A proline in a loop marked this site, with a phenylalanine two residues along. Both belonged to our target, a putative RNA/thiamine triphosphatase from Brochothrix. The structures and binding outcomes I describe were all computed, not measured.

The target sequence was: MKEQEIEFKNLLSKDEYDKLIQHFKSVPKKQITQTNIYLDTPDFKLKEKKCGLRIRTFASGNHELTLKTPLPVGLLETTDSLAPSETKDILAGASLPNKEVTATLKSLNIQPQEIVAFGELHTNRVEFPYASGLLVLDHSHYLNKEDYEIEFEVTDAIQGELEFQQILTQLDIQKRPTLNKVVRFYNTVKNQS

The starting minibinder, 88 residues long, was: MTERERVFEELLRRRRAVAEAAKRSREELRAALRELIRFLEENLPYFDSIQIDGVMMMVNVNIEGLPGFEEERRRLKELYERAQAAEQ

This is the structural model for those sequences.
Amino acid sequence: MKEQEIEFKNLLSKDEYDKLIQHFKSVPKKQITQTNIYLDTPDFKLKEKKCGLRIRTFASGNHELTLKTPLPVGLLETTDSLAPSETKDILAGASLPNKEVTATLKSLNIQPQEIVAFGELHTNRVEFPYASGLLVLDHSHYLNKEDYEIEFEVTDAIQGELEFQQILTQLDIQKRPTLNKVVRFYNTVKNQS
Amino acid sequence: MTERERVFEELLRRRRAVAEAAKRSREELRAALRELIRFLEENLPYFDSIQIDGVMMMVNVNIEGLPGFEEERRRLKELYERAQAAEQ
């Protein structure tokens, strides 16, 4: 399945995360425990192309393989469902199964057989409707680090940006240029030397 | 094709060999794993610590719950530490 994703994101301090949880304490929320398994070629061709590839596993038992590719606005997400056995085989070193993601990789001149898993990141996610979109609060753990992040998933980039700025301003949250989770994971491994 | 590209193609081939050997027997798994480790030892300057960590992740899946791979784990951890030290 292919879908456009438009989102805004901002890293949070722990205090800012706690403020957001408190501010929205009475709002019904979906809680999700998930693991991201990051994949690329050994020489990181996807990272070079501003793409990202992951398997996401949920405590509910669902497994998803998602390739993110740049669009003029937002990202194109190509997602395939995986059986748990397919995820285990990929982690053990098997090639990706032939699906929509592998067809898209080939269009980028990347053979699916070049793809290997290189990292793992765990997230406790809380999400709920807010304004015109979906507000997402993430607490992530990877290696010896943790971080906090707010995301806002929208269908209209102009209205979404205004609404995102409004909640950051309302709660006095510092605006921060925010790298994707996979890039933060990558930087953490490289900087632990 | 560059030497670096040749080394990365060989890495992929040796990773697949471990996965295939794991399906056949513990003895073939150990042999394939030892060849992968030797290849990494001989070519360590081509690899950074994140690449070695990724190999360790794949290996851990293949040997999970199996006794008798302590030396292979030790050799991989040493490679990871050497790659980290070289990045300082």

The binder's first helix covered that proline, the target's Pro42, while its third ran from the target's Phe44 and Tyr186 across to Leu91 and Ala92. Its fourth reached the target's Gln192. Each trial altered the running best, initially this design, and swaps were carried forward only where I say so.

In the first trial, Arg16Trp, the predicted grip on the target was far looser than before. The arginine had only grazed the target's Gly93 and Gln113, yet with tryptophan the binder could not be placed reliably. Perhaps a rigid, bulky ring suited this edge less than a flexible, charged chain.

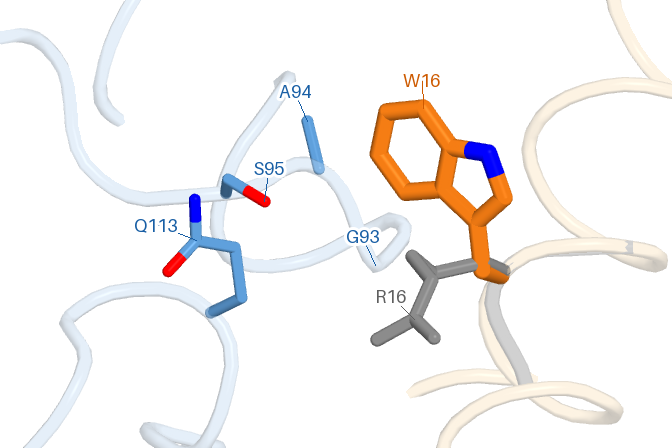
Arg16Trp is laid onto the earlier pose, with the old side chain gray, the new one orange, and target residues, including Gly93 and Gln113, blue. Only one of the repeated predictions is pictured each time, with dashes for its possible hydrogen bonds; only those that persist from model to model count as bonds in the text.

Next came Leu12Arg + Asn62His, and the computed verdict was an impaired binder. Leucine had rested against the target's Pro42 and Glu114, whereas arginine kept only Glu114. Histidine preserved asparagine's hydrogen bond to the backbone of the target's Ala92, but the binder's Ala19 lost the target's Gly93. Reduced packing was a plausible cause, though neither swap was isolated.

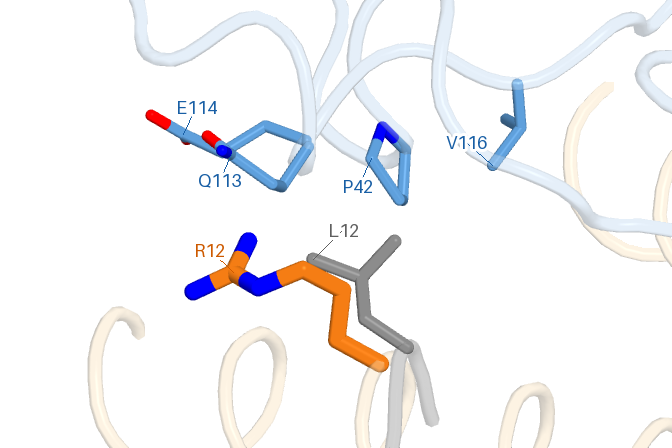
Leu12Arg is shown beside the target's Pro42, Glu114 and Val116.

The binder bearing Gln88Arg underperformed the running best in the prediction. This terminal glutamine had no lasting partner, and arginine merely brushed the target's Ser193. The contacts did not explain the loss.

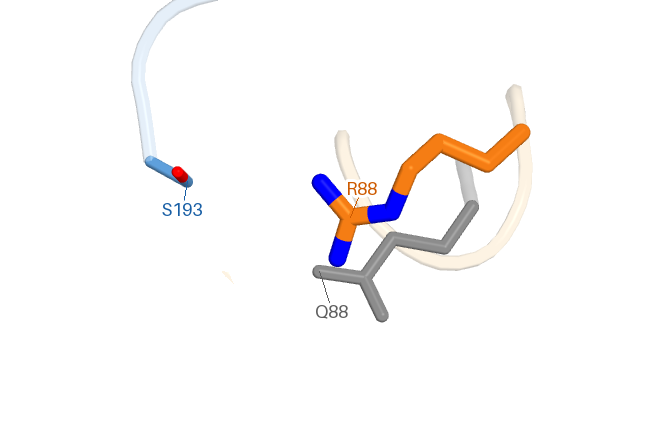
Gln88Arg is shown with the target's Ser193.

With Gln84Arg + Glu87Trp, both in the fourth helix, modelled recognition of the target was better. Arginine kept the hydrogen bond to the backbone of the target's Gln192 and also lay against that residue and Ser193. Glutamate had skimmed the target's Lys190, while tryptophan found no regular partner. This trial alone could not divide the credit, and both swaps entered the running best.

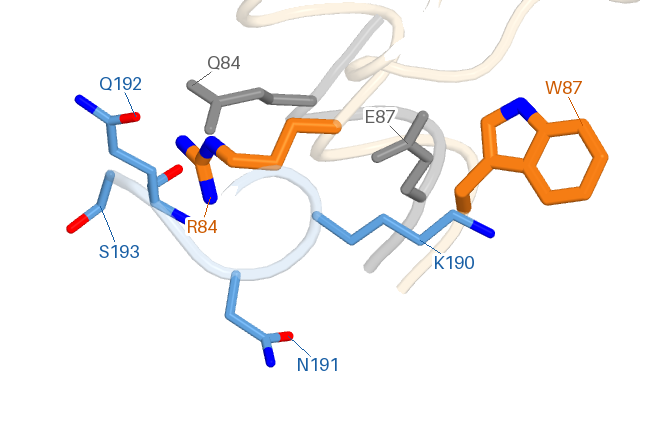
Gln84Arg + Glu87Trp is shown near the target's Lys190, Gln192 and Ser193.

The Gln51Met + Asn62Ser variant was expected to bind far less tightly than the running best. Methionine nestled among the target's Pro42, Phe44, Val116 and Phe118, but gave up glutamine's hydrogen bond to the Pro42 backbone. Serine, shorter than asparagine, lost the bond to the target's Ala92. The added packing apparently could not replace those polar anchors on the third helix.

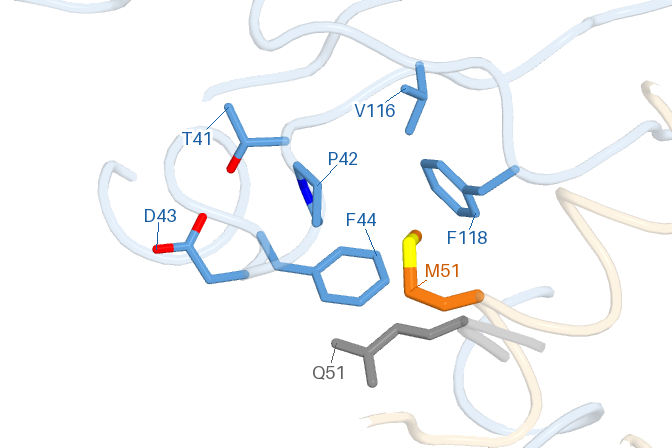
Gln51Met is shown among the target's Pro42, Phe44, Val116 and Phe118.

Trp87Glu restored the original glutamate, and the predicted grip was looser. Glutamate again skimmed the target's Lys190, and the binder's Gln51 stopped leaning on the target's Phe44. So tryptophan contributed despite having no steady contact, possibly by influencing how the binder sat or by removing a negative charge.

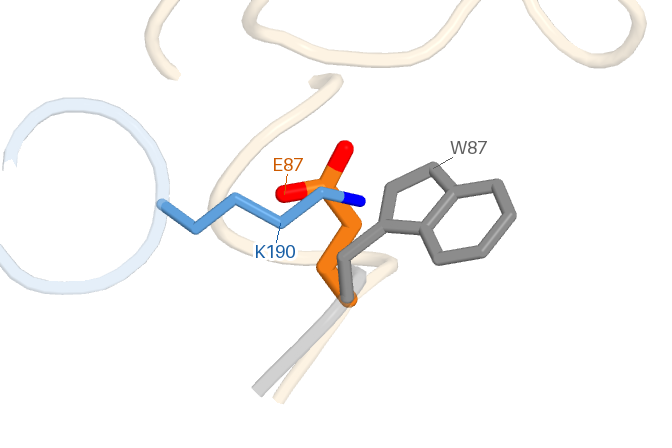
Trp87Glu is shown with the target's Lys190.

For Arg16Val + Val61Ala, the computed verdict was a badly impaired binder. Valine at 16 lost arginine's faint reach to the target's Gly93 and Gln113. Alanine at 61 still met the target's Leu91 and Ala92, though with less nonpolar surface to offer. Either shortening could have been responsible.

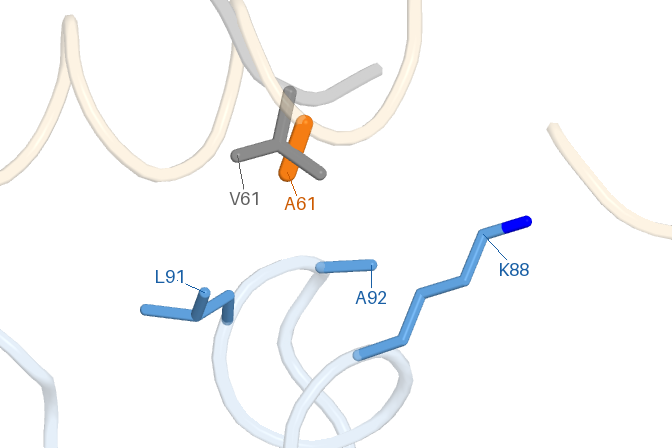
Val61Ala is shown beside the target's Lys88, Leu91 and Ala92.

The binder bearing Leu12Glu + Ile50Met was predicted to fall far short of the running best. Leucine had covered the target's Pro42 and Glu114, and isoleucine had sat among its Phe44, Phe118, Tyr186 and Val189. The variant had no trustworthy pose, so I could only suspect the new charge or methionine's greater flexibility.

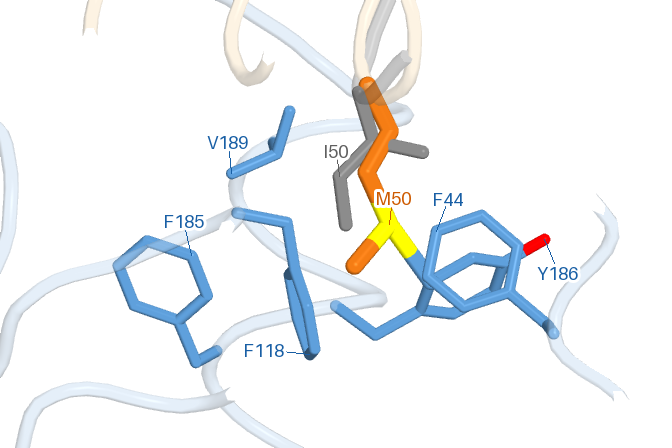
Ile50Met is shown among the target's Phe44, Phe118, Tyr186 and Val189.

With Arg16His + Met58Tyr, modelled recognition was far poorer. Arginine had bordered the target's Gly93, methionine had lain on its Ala92, and now no convincing arrangement emerged. That turn of the target may have had little room for rings, though the swaps were not separated.

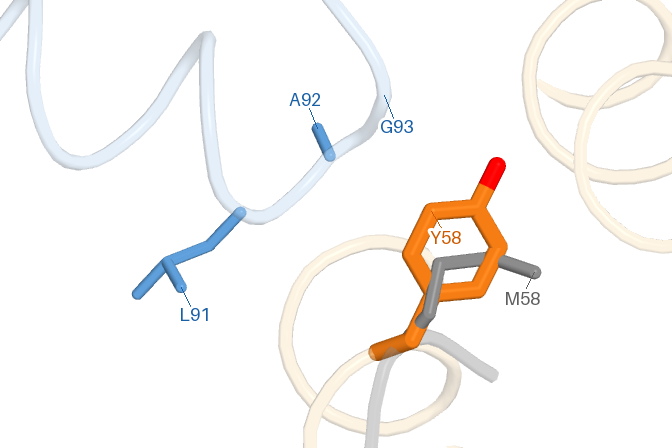
Met58Tyr is shown beside the target's Leu91, Ala92 and Gly93.

Ala19Phe + Met58Val was expected to bind much less tightly than the running best. Alanine had fitted against the target's Gly93, next to methionine's partner Ala92, and the variant's placement was uncertain. Phenylalanine might have crowded that close approach, or valine might have been too short and a poorer helix former.

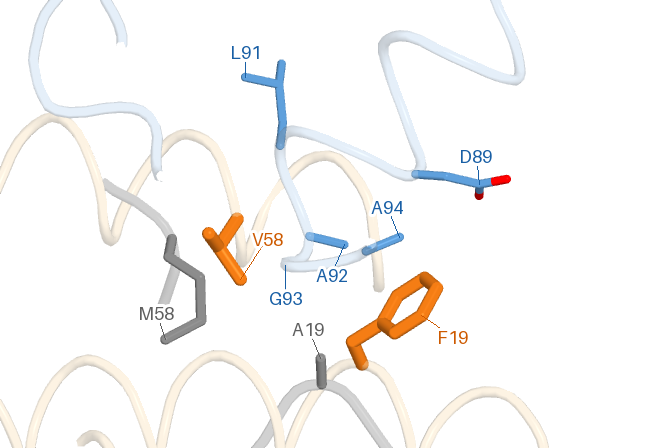
Ala19Phe + Met58Val is shown around the target's Ala92, Gly93 and Ala94.

With Tyr80Phe, in the fourth helix, the predicted grip was tighter than before. Removing the hydroxyl removed a hydrogen bond to the backbone of the target's Val189, leaving only a light touch there. The contacts did not explain the gain, although the hydroxyl may have cost more to strip of water than its bond repaid. This swap joined the running best.

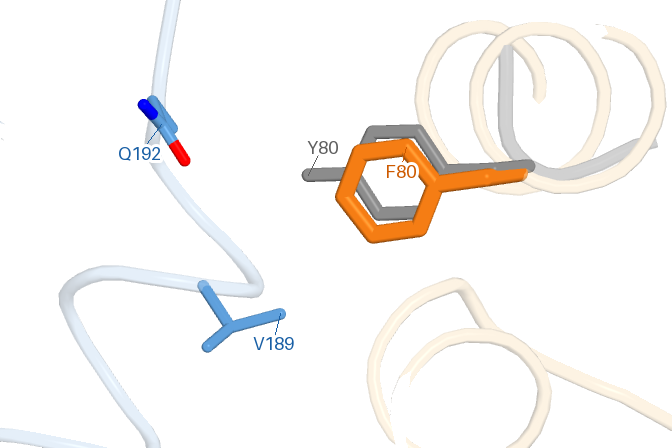
Tyr80Phe is shown with the target's Val189 and Gln192.

For Phe8Leu + Met57Leu, the computed verdict was a severely impaired binder. Position 8 still met the target's Pro42 and Asp43, while position 57 traded the target's Phe118 for Leu91. The binder's Arg15 and Arg16 gained hydrogen bonds to the target's backbone, but its Leu12 and Gln51 lost their packing against the target's Pro42 and Phe44, respectively. I read that as a shifted fit that the new bonds could not rescue.

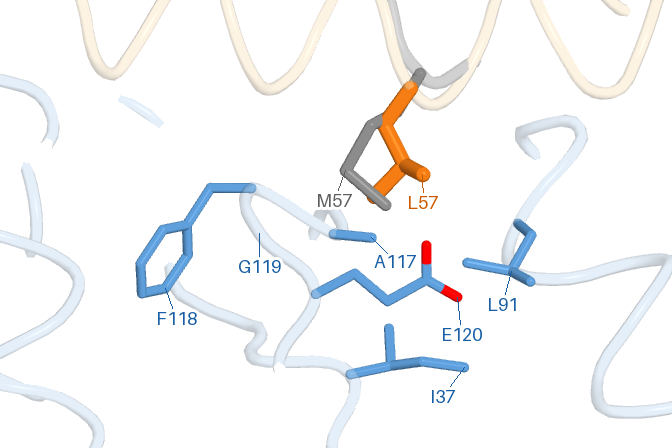
Met57Leu is shown near the target's Leu91, Ala117, Phe118 and Gly119.

The binder bearing Asp53Arg + Met56Gln, both in the third helix, greatly underperformed the running best in the prediction. Aspartate had just reached the target's Phe118 and Phe185, and methionine had no consistent contact. Such sparse contacts could not explain why the variant lacked a dependable pose.

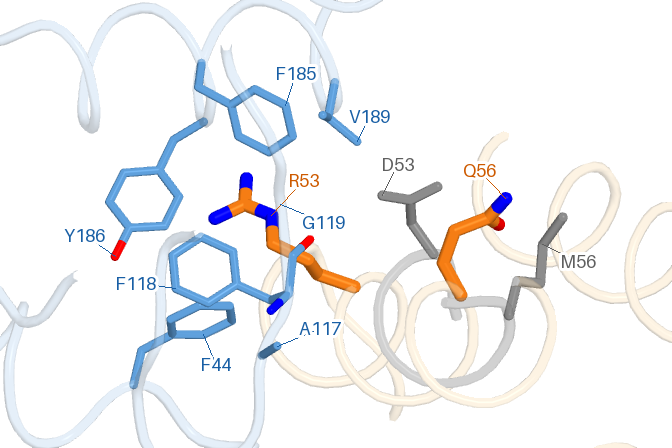
Asp53Arg + Met56Gln is laid onto the earlier pose near the target's Phe118, Phe185 and Val189.

With Met56Gln + Lys77Arg, modelled recognition was far poorer. Neither original residue had steadily touched the target, yet the complex again became uncertain. Met56Gln was common to both failures, which suggested, without proving it, that methionine supported the binder's own fold.

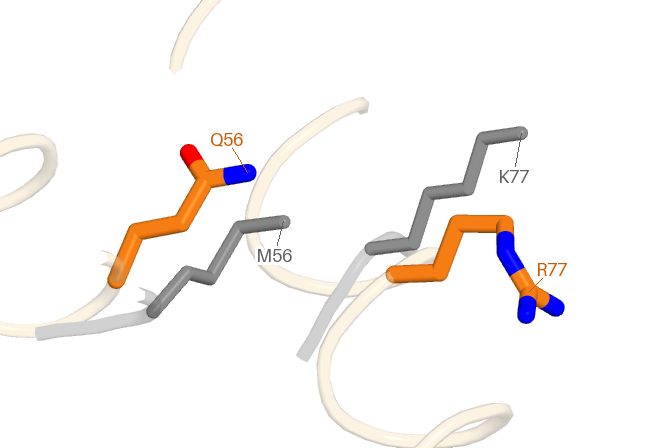
Met56Gln + Lys77Arg is laid onto the earlier pose, with no target residue near enough to draw.

Leu12Glu alone was expected to bind far less tightly than the running best. Leucine's packing against the target's Pro42 and Glu114 dwindled to glancing contact. A carboxylate probably made a poor cover for proline and repelled the target's glutamate. This swap could therefore have accounted for the earlier loss alongside Ile50Met.

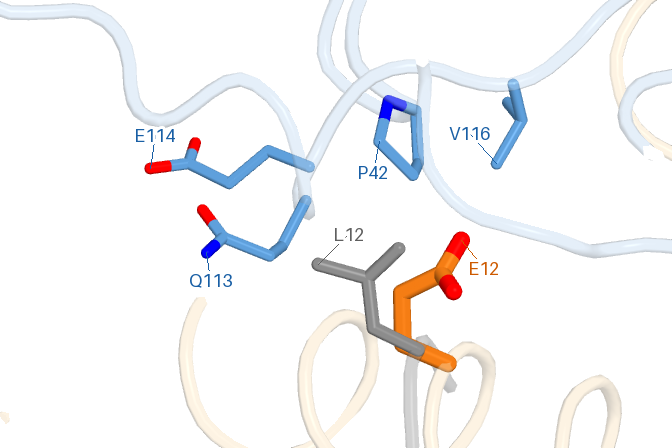
Leu12Glu is shown beside the target's Pro42 and Glu114.

With Ile50Leu + Arg84His, the predicted grip was much looser. Leucine kept most of isoleucine's partners but lost the target's Phe185. Arginine, in the current model, had only rested on the target's Gln192, whereas histidine touched both Gln192 and Ser193 and hydrogen-bonded to their backbones. That pointed toward altered branching at position 50, though it did not clear histidine.

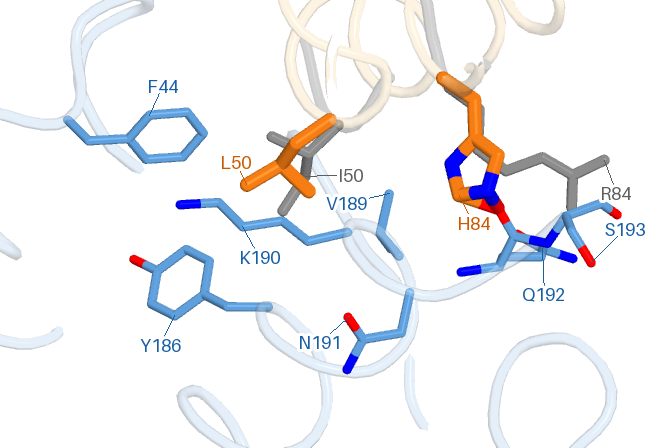
Ile50Leu + Arg84His is shown with the target's Phe44, Tyr186, Gln192 and Ser193.

For Asp48Glu + Asp53Arg, the computed verdict was an improved binder. Loop position 48 exchanged a salt bridge with the target's Lys190 for a hydrogen bond to its Tyr186. Arginine at 53 lay against the target's Leu143 and Val189, presumably using a long aliphatic stem that aspartate lacked. Neither swap earned sole credit, but arginine's acceptance here cast further suspicion on Met56Gln. Both were kept.

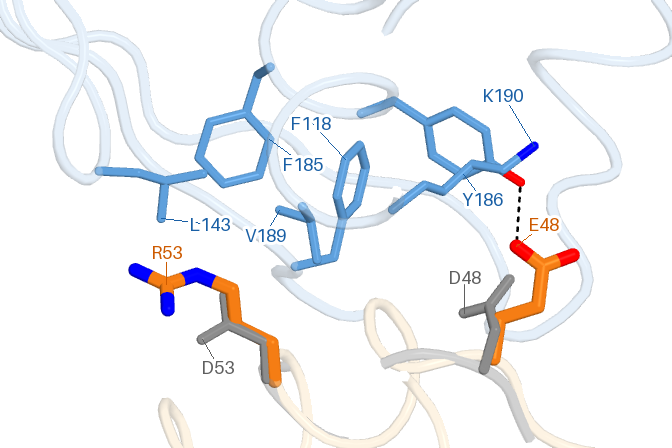
Asp48Glu + Asp53Arg is shown near the target's Leu143, Tyr186, Val189 and Lys190.

That left Asp48Glu + Asp53Arg + Tyr80Phe + Gln84Arg + Glu87Trp as the overall best, with a confidently modelled interface and predicted binding far better than at the start.

Its sequence was: MTERERVFEELLRRRRAVAEAAKRSREELRAALRELIRFLEENLPYFESIQIRGVMMMVNVNIEGLPGFEEERRRLKELFERARAAWQ

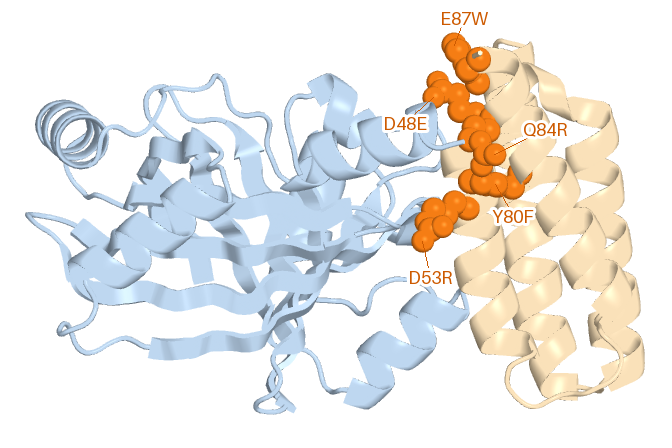
The final complex is shown with the target pale blue, the binder pale orange, and side chains changed from the start as orange spheres.

So what did this target want? The predictions favored a nonpolar core of binder residues: Ile50 in the target's aromatic cluster of Phe44, Phe118, Phe185 and Tyr186; Phe8, Leu11 and Leu12 over the target's Pro42; and Met57 along the target's strand at Phe118. Around the target's Ala92 and Gly93, they favored keeping the binder's small Ala19 and aliphatic Met58 and Val61. The amides of the binder's Gln51 and Asn62 supplied hydrogen bonds to the target's backbone. Most of these preferences rested on paired swaps, and Leu11 was never varied.

The predicted gains came near the target's final helix and tail, from the binder's Phe80, Trp87 alongside Arg84, and Glu48 together with Arg53. The predictions argued against charge at binder position 12 and tryptophan at 16, and more tentatively against any replacement of Arg16 or a polar residue at 56. They also cautioned against judging a swap by its new contacts alone, since several variants gained packing or hydrogen bonds and were still expected to bind far less tightly.